Side-chain swaps in a minibinder for an AraC/XylS-type protein

The target was an HTH araC/xylS-type domain-containing protein.

Target sequence: MELEYHPHLVPNIFLFVDRKCYPDWKIQKSRIGFHDLTFVVEGRANYYIDGKKFAVEAGDLVYVPGGSVREAHTCKESPMHAYPFNFFWAEPHNYIRLPFGVVTKKLITKEILAYIREFNLVWMNKQPFYMIHARALFELILHRLLRCMHRQTTMQMGPRIKKLTAFIEEHYAEDLTLNDFAEQLNLHPVYLGKLFKLNTGSTYKEYLQRVRVNNAEIMLATGNCTVTEAAECCGFYDLSYFSKVFKESKGYPPSAIKRH

Starting binder sequence: SKPMSPGAQKLWDLLNQENKDALRQFIREETPGEGFDVEDIVRAAAEFLHQNLGSDIKQAQDQPPEEFQQWLHQMFEGAIRYEIQQARERR

In silico complex, binder last:
């Protein structure tokens, strides 16, 4: 839910460093009240977030949300070079988390690095109005990270949504809910609904109704069944509702079907 | 007001007096009439930077003295903005 960028959500960047770690570089263990978003461009480090170890290397995005206990040190044989952004959201929204795990692979594109390099120049030079410029660049970076993650998620979920639609076409008469599938896939139902629409062009409800109506039409055209029998066999339990959606979908009532 | 930890005090003492005075004035300008103790905000900012910069201070000290002062001033200014926000939230 909070993954959607709010028009009023303003990131206040208060600390940024071109961090070229010395071999003895470390961050002391502490609970942070800000969000830490770090782009690792070279070398290696270990982060310990809420007691769990995360190995970090070039190409990784590191995200430590506010409230976390953070500790880190670099690998002395291959010291980390990274760009940390420490920021908070304008109140009352500082509780909002970005939708990243602690370490995310393969999100740092050439375009993102170009924005970071421009940010670094703007931040160092402090020309008039540089804070507005810096914030705009940071928001472009966030936008690109979110777009890349969304694309990667959509690609991974395409085959699973295809399997789901195939299952619906085999089992459309059963009491199928989006929540049941969300539970199976370990996803929030609202998120699964968005993925379903993105991949199929229809909401789950619209898709299921279309499958049911299409099969009812076939039964009426080829079978020796009543309108009531076709509706029930296809998972409709309210005949008035069935007739309404059938007519909306086909342009004529179910009773008008020619028998063969 | 409460004393700084040795590490935070060392960090604050790396600033020249001009920048110390400018940062205190910055706090006053950012919190008019709000009743915050300027020295408490300075202490909190120094503690914050001590905990969060690690050896970045050593790296920055390789710069010419004027550039290091500007860099450290910027770090304190950011920490001060953050600590002012934290202080407002406690009210």
């Amino acid at each position: 839910m909070e993954l959607e960028y709010h028009p009023h959500l303003v990131p206040n960047i208060f600390l940024f460093v071109d961090r070229k770690c010395y071999p003895d570089w470390k961050i002391q263990k502490s609970r942070i009240g800000f969000h830490d978003l770090t782009f690792v461009v070279e070398g290696r480090a270990n982060y310990y977030i809420d007691g769990k170890k995360f190995a970090v290397e070039a190409g990784d995005l590191v995200y430590v949300p506010g409230g976390s206990v953070r500790e880190a040190h670099t690998c002395k044989e291959s010291p980390m070079h990274a760009y940390p952004f420490n920021f908070f959201w304008a109140e009352p929204h500082n509780y909002i988390r970005l939708p990243f795990g602690v370490v995310t692979k393969k999100l740092i594109t050439k375009e993102i690095l170009a924005y970071i390099r421009e940010f670094n120049l703007v931040w160092m030079n402090k020309q008039p109005f540089y804070m507005i410029h810096a914030r705009a660049l940071f928001e472009l970076i966030l936008h690109r990270l979110l777009r890349c993650m969304h694309r990667q998620t959509t690609m991974q979920m395409g085959p699973r949504i295809k399997k789901l639609t195939a299952f619906i076409e085999e089992h459309y008469a059963e009491d199928l809910t989006l929540n049941d599938f969300a539970e199976q896939l370990n996803l929030h139902p609202v998120y699964l609904g968005k993925l379903f629409k993105l991949n199929t062009g229809s909401t789950y409800k619209e898709y299921l109704q279309r499958v049911r109506v299409n099969n009812a039409e076939i039964m009426l055209a080829t079978g020796n069944c009543t309108v009531t029998e076709a509706a029930e066999c296809c998972g409709f339990y309210d005949l008035s509702y069935f007739s309404k959606v059938f007519k909306e979908s086909k342009g004529y009532p179910p009773s008008a079907i020619k028998r063969h | 007001s409460k004393p700084m930890s040795p590490g935070a005090q060392k960090l604050w003492d790396l600033l020249n007096q001009e920048n110390k005075d400018a940062l205190r004035q910055f706090i006053r300008e950012e919190t008019p009439g709000e009743g915050f103790d300027v020295e408490d905000i300075v202490r909190a900012a120094a503690e914050f930077l001590h905990q969060n910069l690690g050896s970045d201070i050593k790296q920055a000290q390789d710069q010419p003295p004027e550039e290091f002062q500007q860099w450290l001033h910027q770090m304190f200014e950011g920490a001060i903005r953050y600590e002012i926000q934290q202080a407002r939230e406690r009210r």

Every structure and every verdict on binding here came from prediction, not measurement.

The first candidate changed binder leucine 49 to proline and tyrosine 82 to tryptophan. The leucine had grazed target Leu15, while the tyrosine lay against target Phe14, Gly33, Phe34 and Phe88. The modelled interface improved, and this candidate became the parent, the base for further swaps. Trp82 covered the same aromatic patch but lost a hydrogen bond to the Gly33 backbone, and Pro49 made no lasting contact. New packing of binder Phe48 against target Leu15 may have helped.

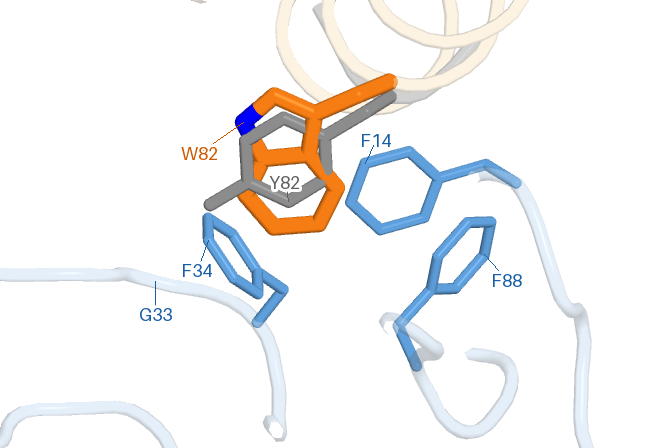
Tyrosine 82 to tryptophan, with the old side chain gray, the new one orange, and target Phe14, Gly33, Phe34 and Phe88 blue. Only one of the repeated predictions is pictured each time, with dashes for its possible hydrogen bonds; a bond that most other predictions lack is treated as absent in the text.

Next came phenylalanine 48 to tryptophan, lysine 58 to tyrosine and tryptophan 82 to asparagine. Both old rings had touched target Phe14 and Phe34, and the lysine had paired with target Asp24. Predicted binding was greatly reduced, and the binder could not be placed reliably. Disturbing two hydrophobic contacts and a salt bridge together probably removed too much support.

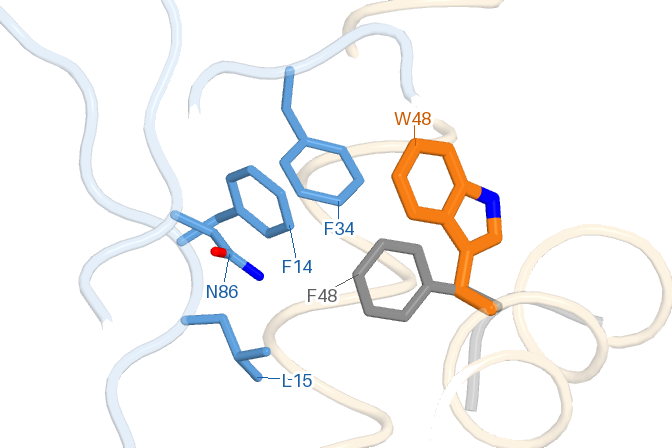
Phenylalanine 48 to tryptophan, laid onto the parent's pose beside target Phe14, Leu15 and Phe34.

The third candidate changed aspartate 56 to lysine, lysine 58 to arginine and glutamine 74 to phenylalanine. The first two had formed salt bridges with target Arg19 and Asp24, respectively, and the glutamine had touched target Lys126. Predicted affinity was far lower, with no dependable pose. A positive charge facing Arg19 was a plausible cause.

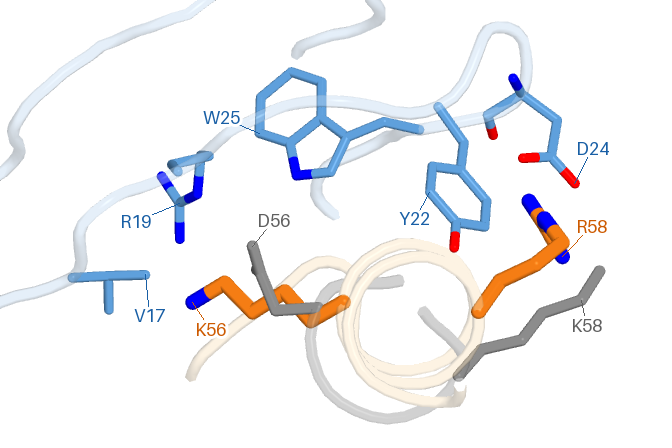
Aspartate 56 to lysine and lysine 58 to arginine, overlaid on the parent's pose near target Arg19 and Asp24.

Phenylalanine 48 to isoleucine was combined with histidine 50 to leucine and glutamine 85 to valine. On the target, the phenylalanine had contacted Phe14, Leu15 and Phe34, the histidine had brushed Gln28, and the glutamine had met Phe88. The modelled interface deteriorated. Valine still reached Phe88, but isoleucine only skimmed Phe14 and Leu15, suggesting that it was too short to replace the ring.

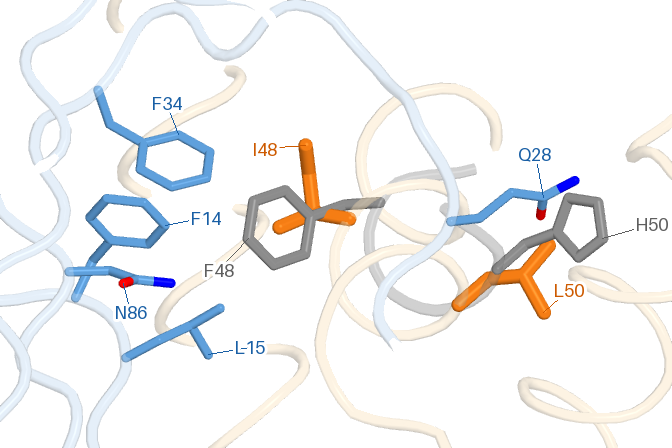
Phenylalanine 48 to isoleucine and histidine 50 to leucine, with target Phe14, Leu15, Gln28 and Phe34.

The fifth candidate changed leucine 53 to tyrosine, glutamine 85 to alanine and glutamate 89 to alanine. These had rested against target Leu15, Phe88 and Glu91, respectively. Predicted affinity was higher, making this the new parent. All three contacts survived, and the tyrosine also reached target Val17 and hydrogen-bonded to target Asn86. The gain could have come from that longer reach, from ending the repulsion between two glutamates, or from both.

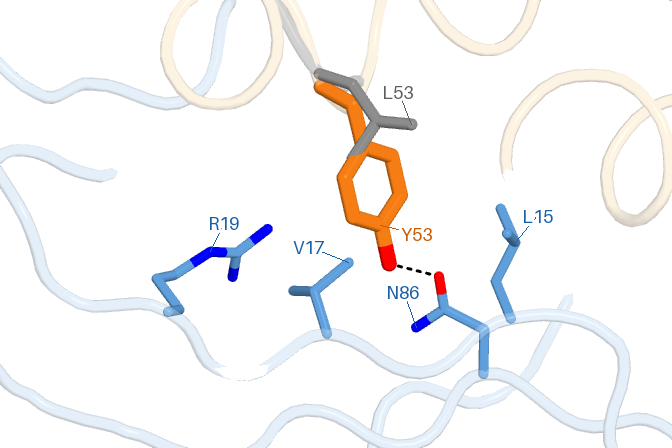
Leucine 53 to tyrosine, with target Leu15, Val17 and Asn86.

Asparagine 52 to tryptophan, serine 55 to tyrosine and tryptophan 71 to valine followed. The asparagine had hydrogen-bonded to target Arg70 and the serine to the backbone of target Lys26, while the tryptophan had grazed target Val17. The set was computed to be strongly unfavorable. The binder shifted, and both bonds disappeared. Added bulk at 52 and 55 may have displaced it, though losing Trp71 could also have loosened its own core.

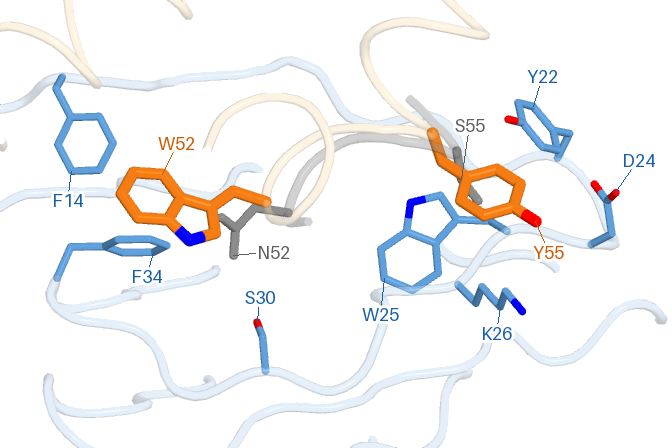
Asparagine 52 to tryptophan and serine 55 to tyrosine, with target Asp24, Trp25, Lys26 and Phe34.

The seventh candidate paired serine 55 to histidine with glutamate 77 to glycine. The serine had nestled against target Trp25 and Lys26, and the glutamate had hardly reached target Tyr130. The modelled interface deteriorated sharply. Histidine touched more of the target loop and bonded to its Asp24 backbone, but hydrogen bonds to Lys26 and Trp25 were lost. The loop seemed to prefer a small neighbor, although glycine may also have weakened the binder's fourth helix.

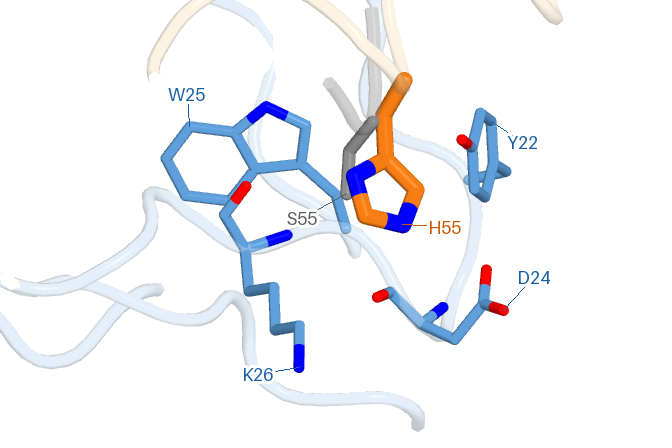
Serine 55 to histidine, with target Tyr22, Asp24, Trp25 and Lys26.

The next swaps were asparagine 52 to lysine, glutamine 59 to methionine and glutamine 74 to methionine. In that order, the old residues had bonded to target Arg70, bonded to the target backbone at Lys20 and Tyr22, and touched target Lys126. Predicted binding was severely reduced, and no trustworthy pose emerged. Lysine probably repelled Arg70, and methionine could not replace the amide's hydrogen bonds at 59.

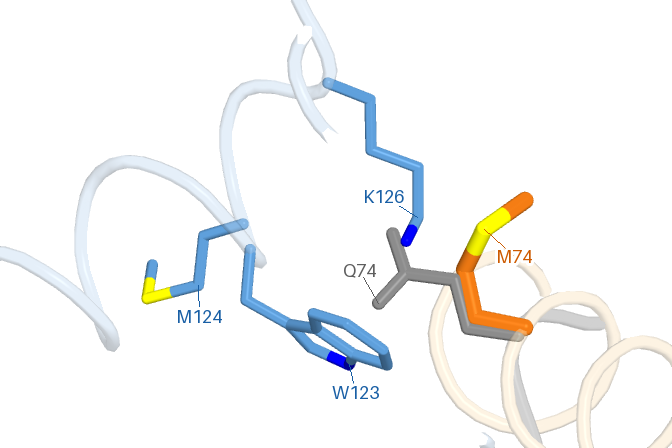
Glutamine 74 to methionine, superimposed on the parent's pose near target Trp123, Met124 and Lys126.

The ninth candidate changed glutamine 74 to glutamate, glutamate 77 to methionine and alanine 85 to tyrosine, at positions beside target Lys126, Tyr130 and Phe88, respectively. Predicted binding was essentially unchanged, so the parent stayed. The new glutamate formed a salt bridge with Lys126, and the tyrosine bonded to the backbone of target Trp89. Such polar contacts may only have repaid the cost of displacing water.

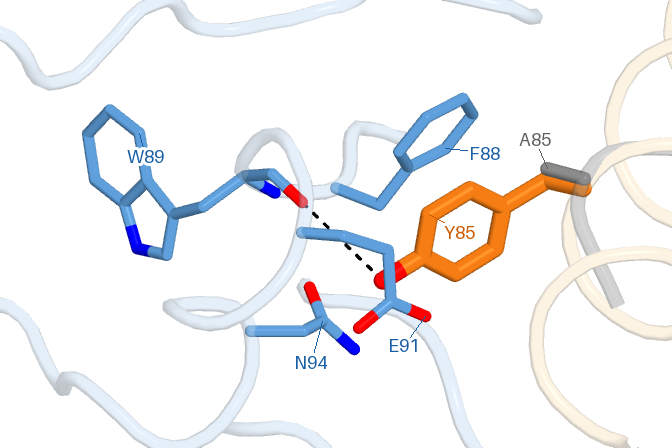
Alanine 85 to tyrosine, with target Phe88, Trp89 and Glu91.

Proline 49 to leucine came with glutamine 70 to lysine and tryptophan 82 to tyrosine. The proline had lacked a stable contact, the glutamine had brushed target Met124, and the tryptophan had covered the aromatic patch. The combination was computed to be favorable and became the parent. Tyrosine held the same patch, lysine made no lasting contact, and binder His50 and Met75 gained contacts with target Gln28 and Val17, respectively. Leucine generally suits a helix better than proline, yet the opposite swaps at 49 and 82 had been favorable earlier. The contacts did not explain the difference.

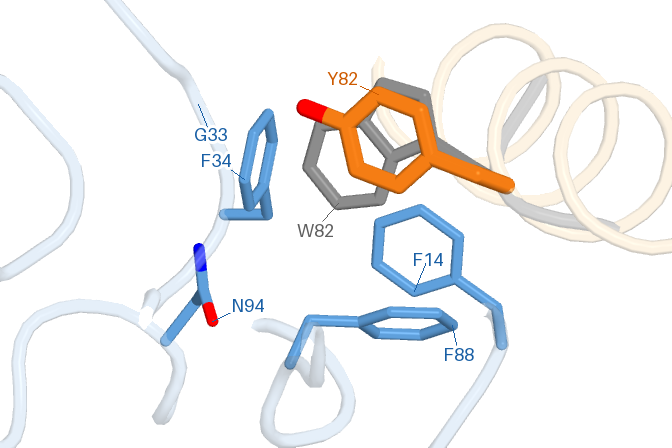
Tryptophan 82 to tyrosine, with target Phe14, Gly33, Phe34 and Phe88.

The eleventh candidate changed aspartate 56 to asparagine, glutamine 74 to valine and alanine 79 to leucine. On the target, the aspartate had engaged Arg19 and Trp25, the glutamine had touched Lys126, and the alanine had grazed Leu15. Predicted affinity was much lower. Valine and leucine added packing, but asparagine lost the Trp25 bond and reduced the Arg19 salt bridge to a hydrogen bond. As with lysine at 56, the missing negative charge was a likely contributor.

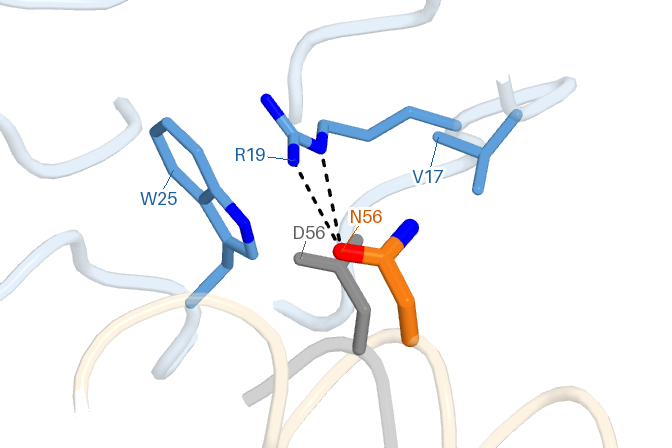
Aspartate 56 to asparagine, with target Val17, Arg19 and Trp25.

Leucine 49 to isoleucine, tyrosine 53 to histidine and lysine 58 to isoleucine were tried together. The leucine had skimmed target Leu15, the tyrosine had spanned target Leu15, Val17 and Asn86, and the lysine had paired with target Asp24. Predicted binding was reduced. Histidine bonded to target Arg19 and Asn86 but missed Val17, and binder Ile58 traded the salt bridge for packing against target Tyr22. Either loss could have mattered.

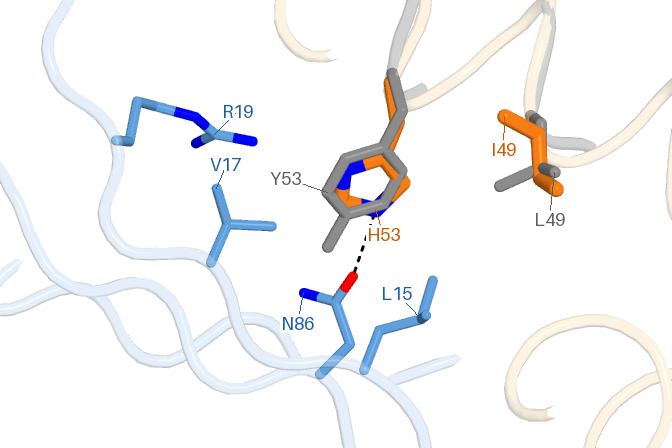
Tyrosine 53 to histidine and leucine 49 to isoleucine, with target Leu15, Val17, Arg19 and Asn86.

The thirteenth candidate changed leucine 11 to isoleucine, asparagine 52 to histidine and tyrosine 82 to phenylalanine. The leucine had no lasting target contact, the asparagine had met target Phe34 and Arg70, and the tyrosine had covered the aromatic patch. Predicted affinity stayed about level, and the parent was retained. Histidine and phenylalanine reproduced the old contacts, suggesting that the hydroxyl at 82 was dispensable.

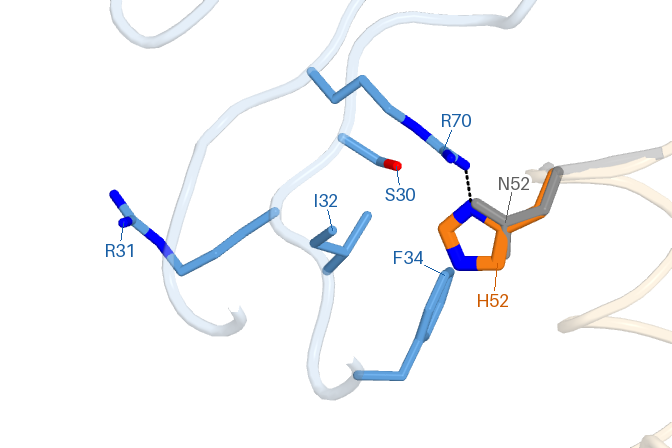
Asparagine 52 to histidine, with target Phe34 and Arg70.

Another candidate combined asparagine 52 to aspartate, aspartate 62 to proline and lysine 70 to methionine. The first two had hydrogen-bonded to target Arg70 and Tyr22, respectively, while the lysine had no regular target partner. The modelled interface deteriorated. Binder Asp52 gained a salt bridge with Arg70 but left target Phe34. Proline lost the Tyr22 bond and may have strained the third helix.

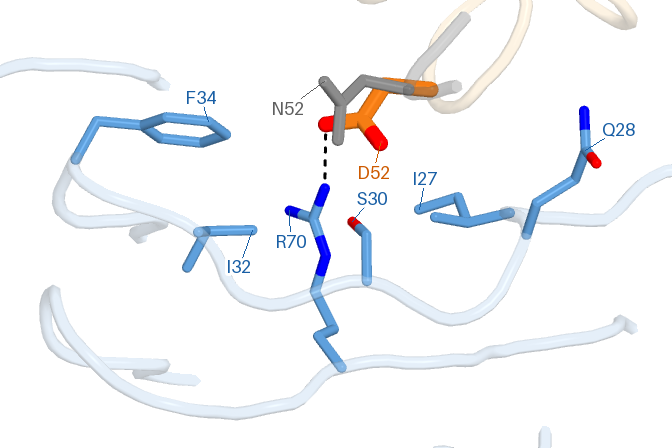
Asparagine 52 to aspartate, with target Gln28, Phe34 and Arg70.

The best design was therefore the tenth candidate, with predicted binding far better than at the start. Its net swaps were leucine 53 to tyrosine, glutamine 70 to lysine, glutamine 85 to alanine and glutamate 89 to alanine.

Final binder sequence: SKPMSPGAQKLWDLLNQENKDALRQFIREETPGEGFDVEDIVRAAAEFLHQNYGSDIKQAQDQPPEEFQKWLHQMFEGAIRYEIAQARARR

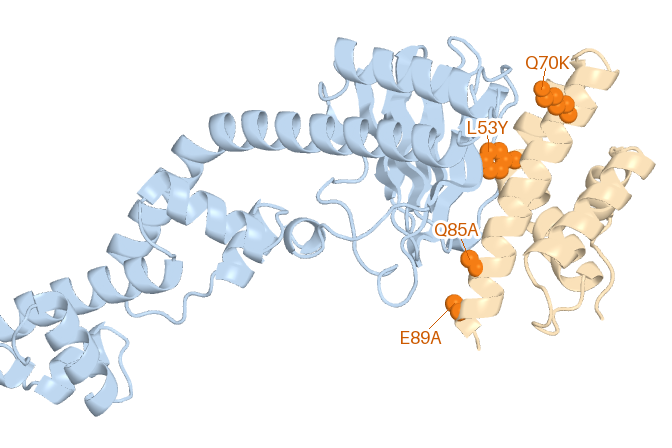
The final complex, with the target pale blue, the binder pale orange and side chains that differ from the start as orange spheres.

Because swaps came in groups, the preferences at single positions remained inferences. Against the target's hydrophobic surface, the predictions favored phenylalanine at binder position 48, tyrosine at 53 and an aromatic ring at 82. Along the target loop from Arg19 to Lys26, they favored a small serine at 55, the charges of binder Asp56 and Lys58, and hydrogen bonds from binder Gln59 and Asp62. A neutral hydrogen-bonding residue suited 52, and alanine sufficed at 85 and 89. They disfavored bulk at 55, positive charges facing target Arg19 or Arg70, and possibly a negative charge beside target Glu91.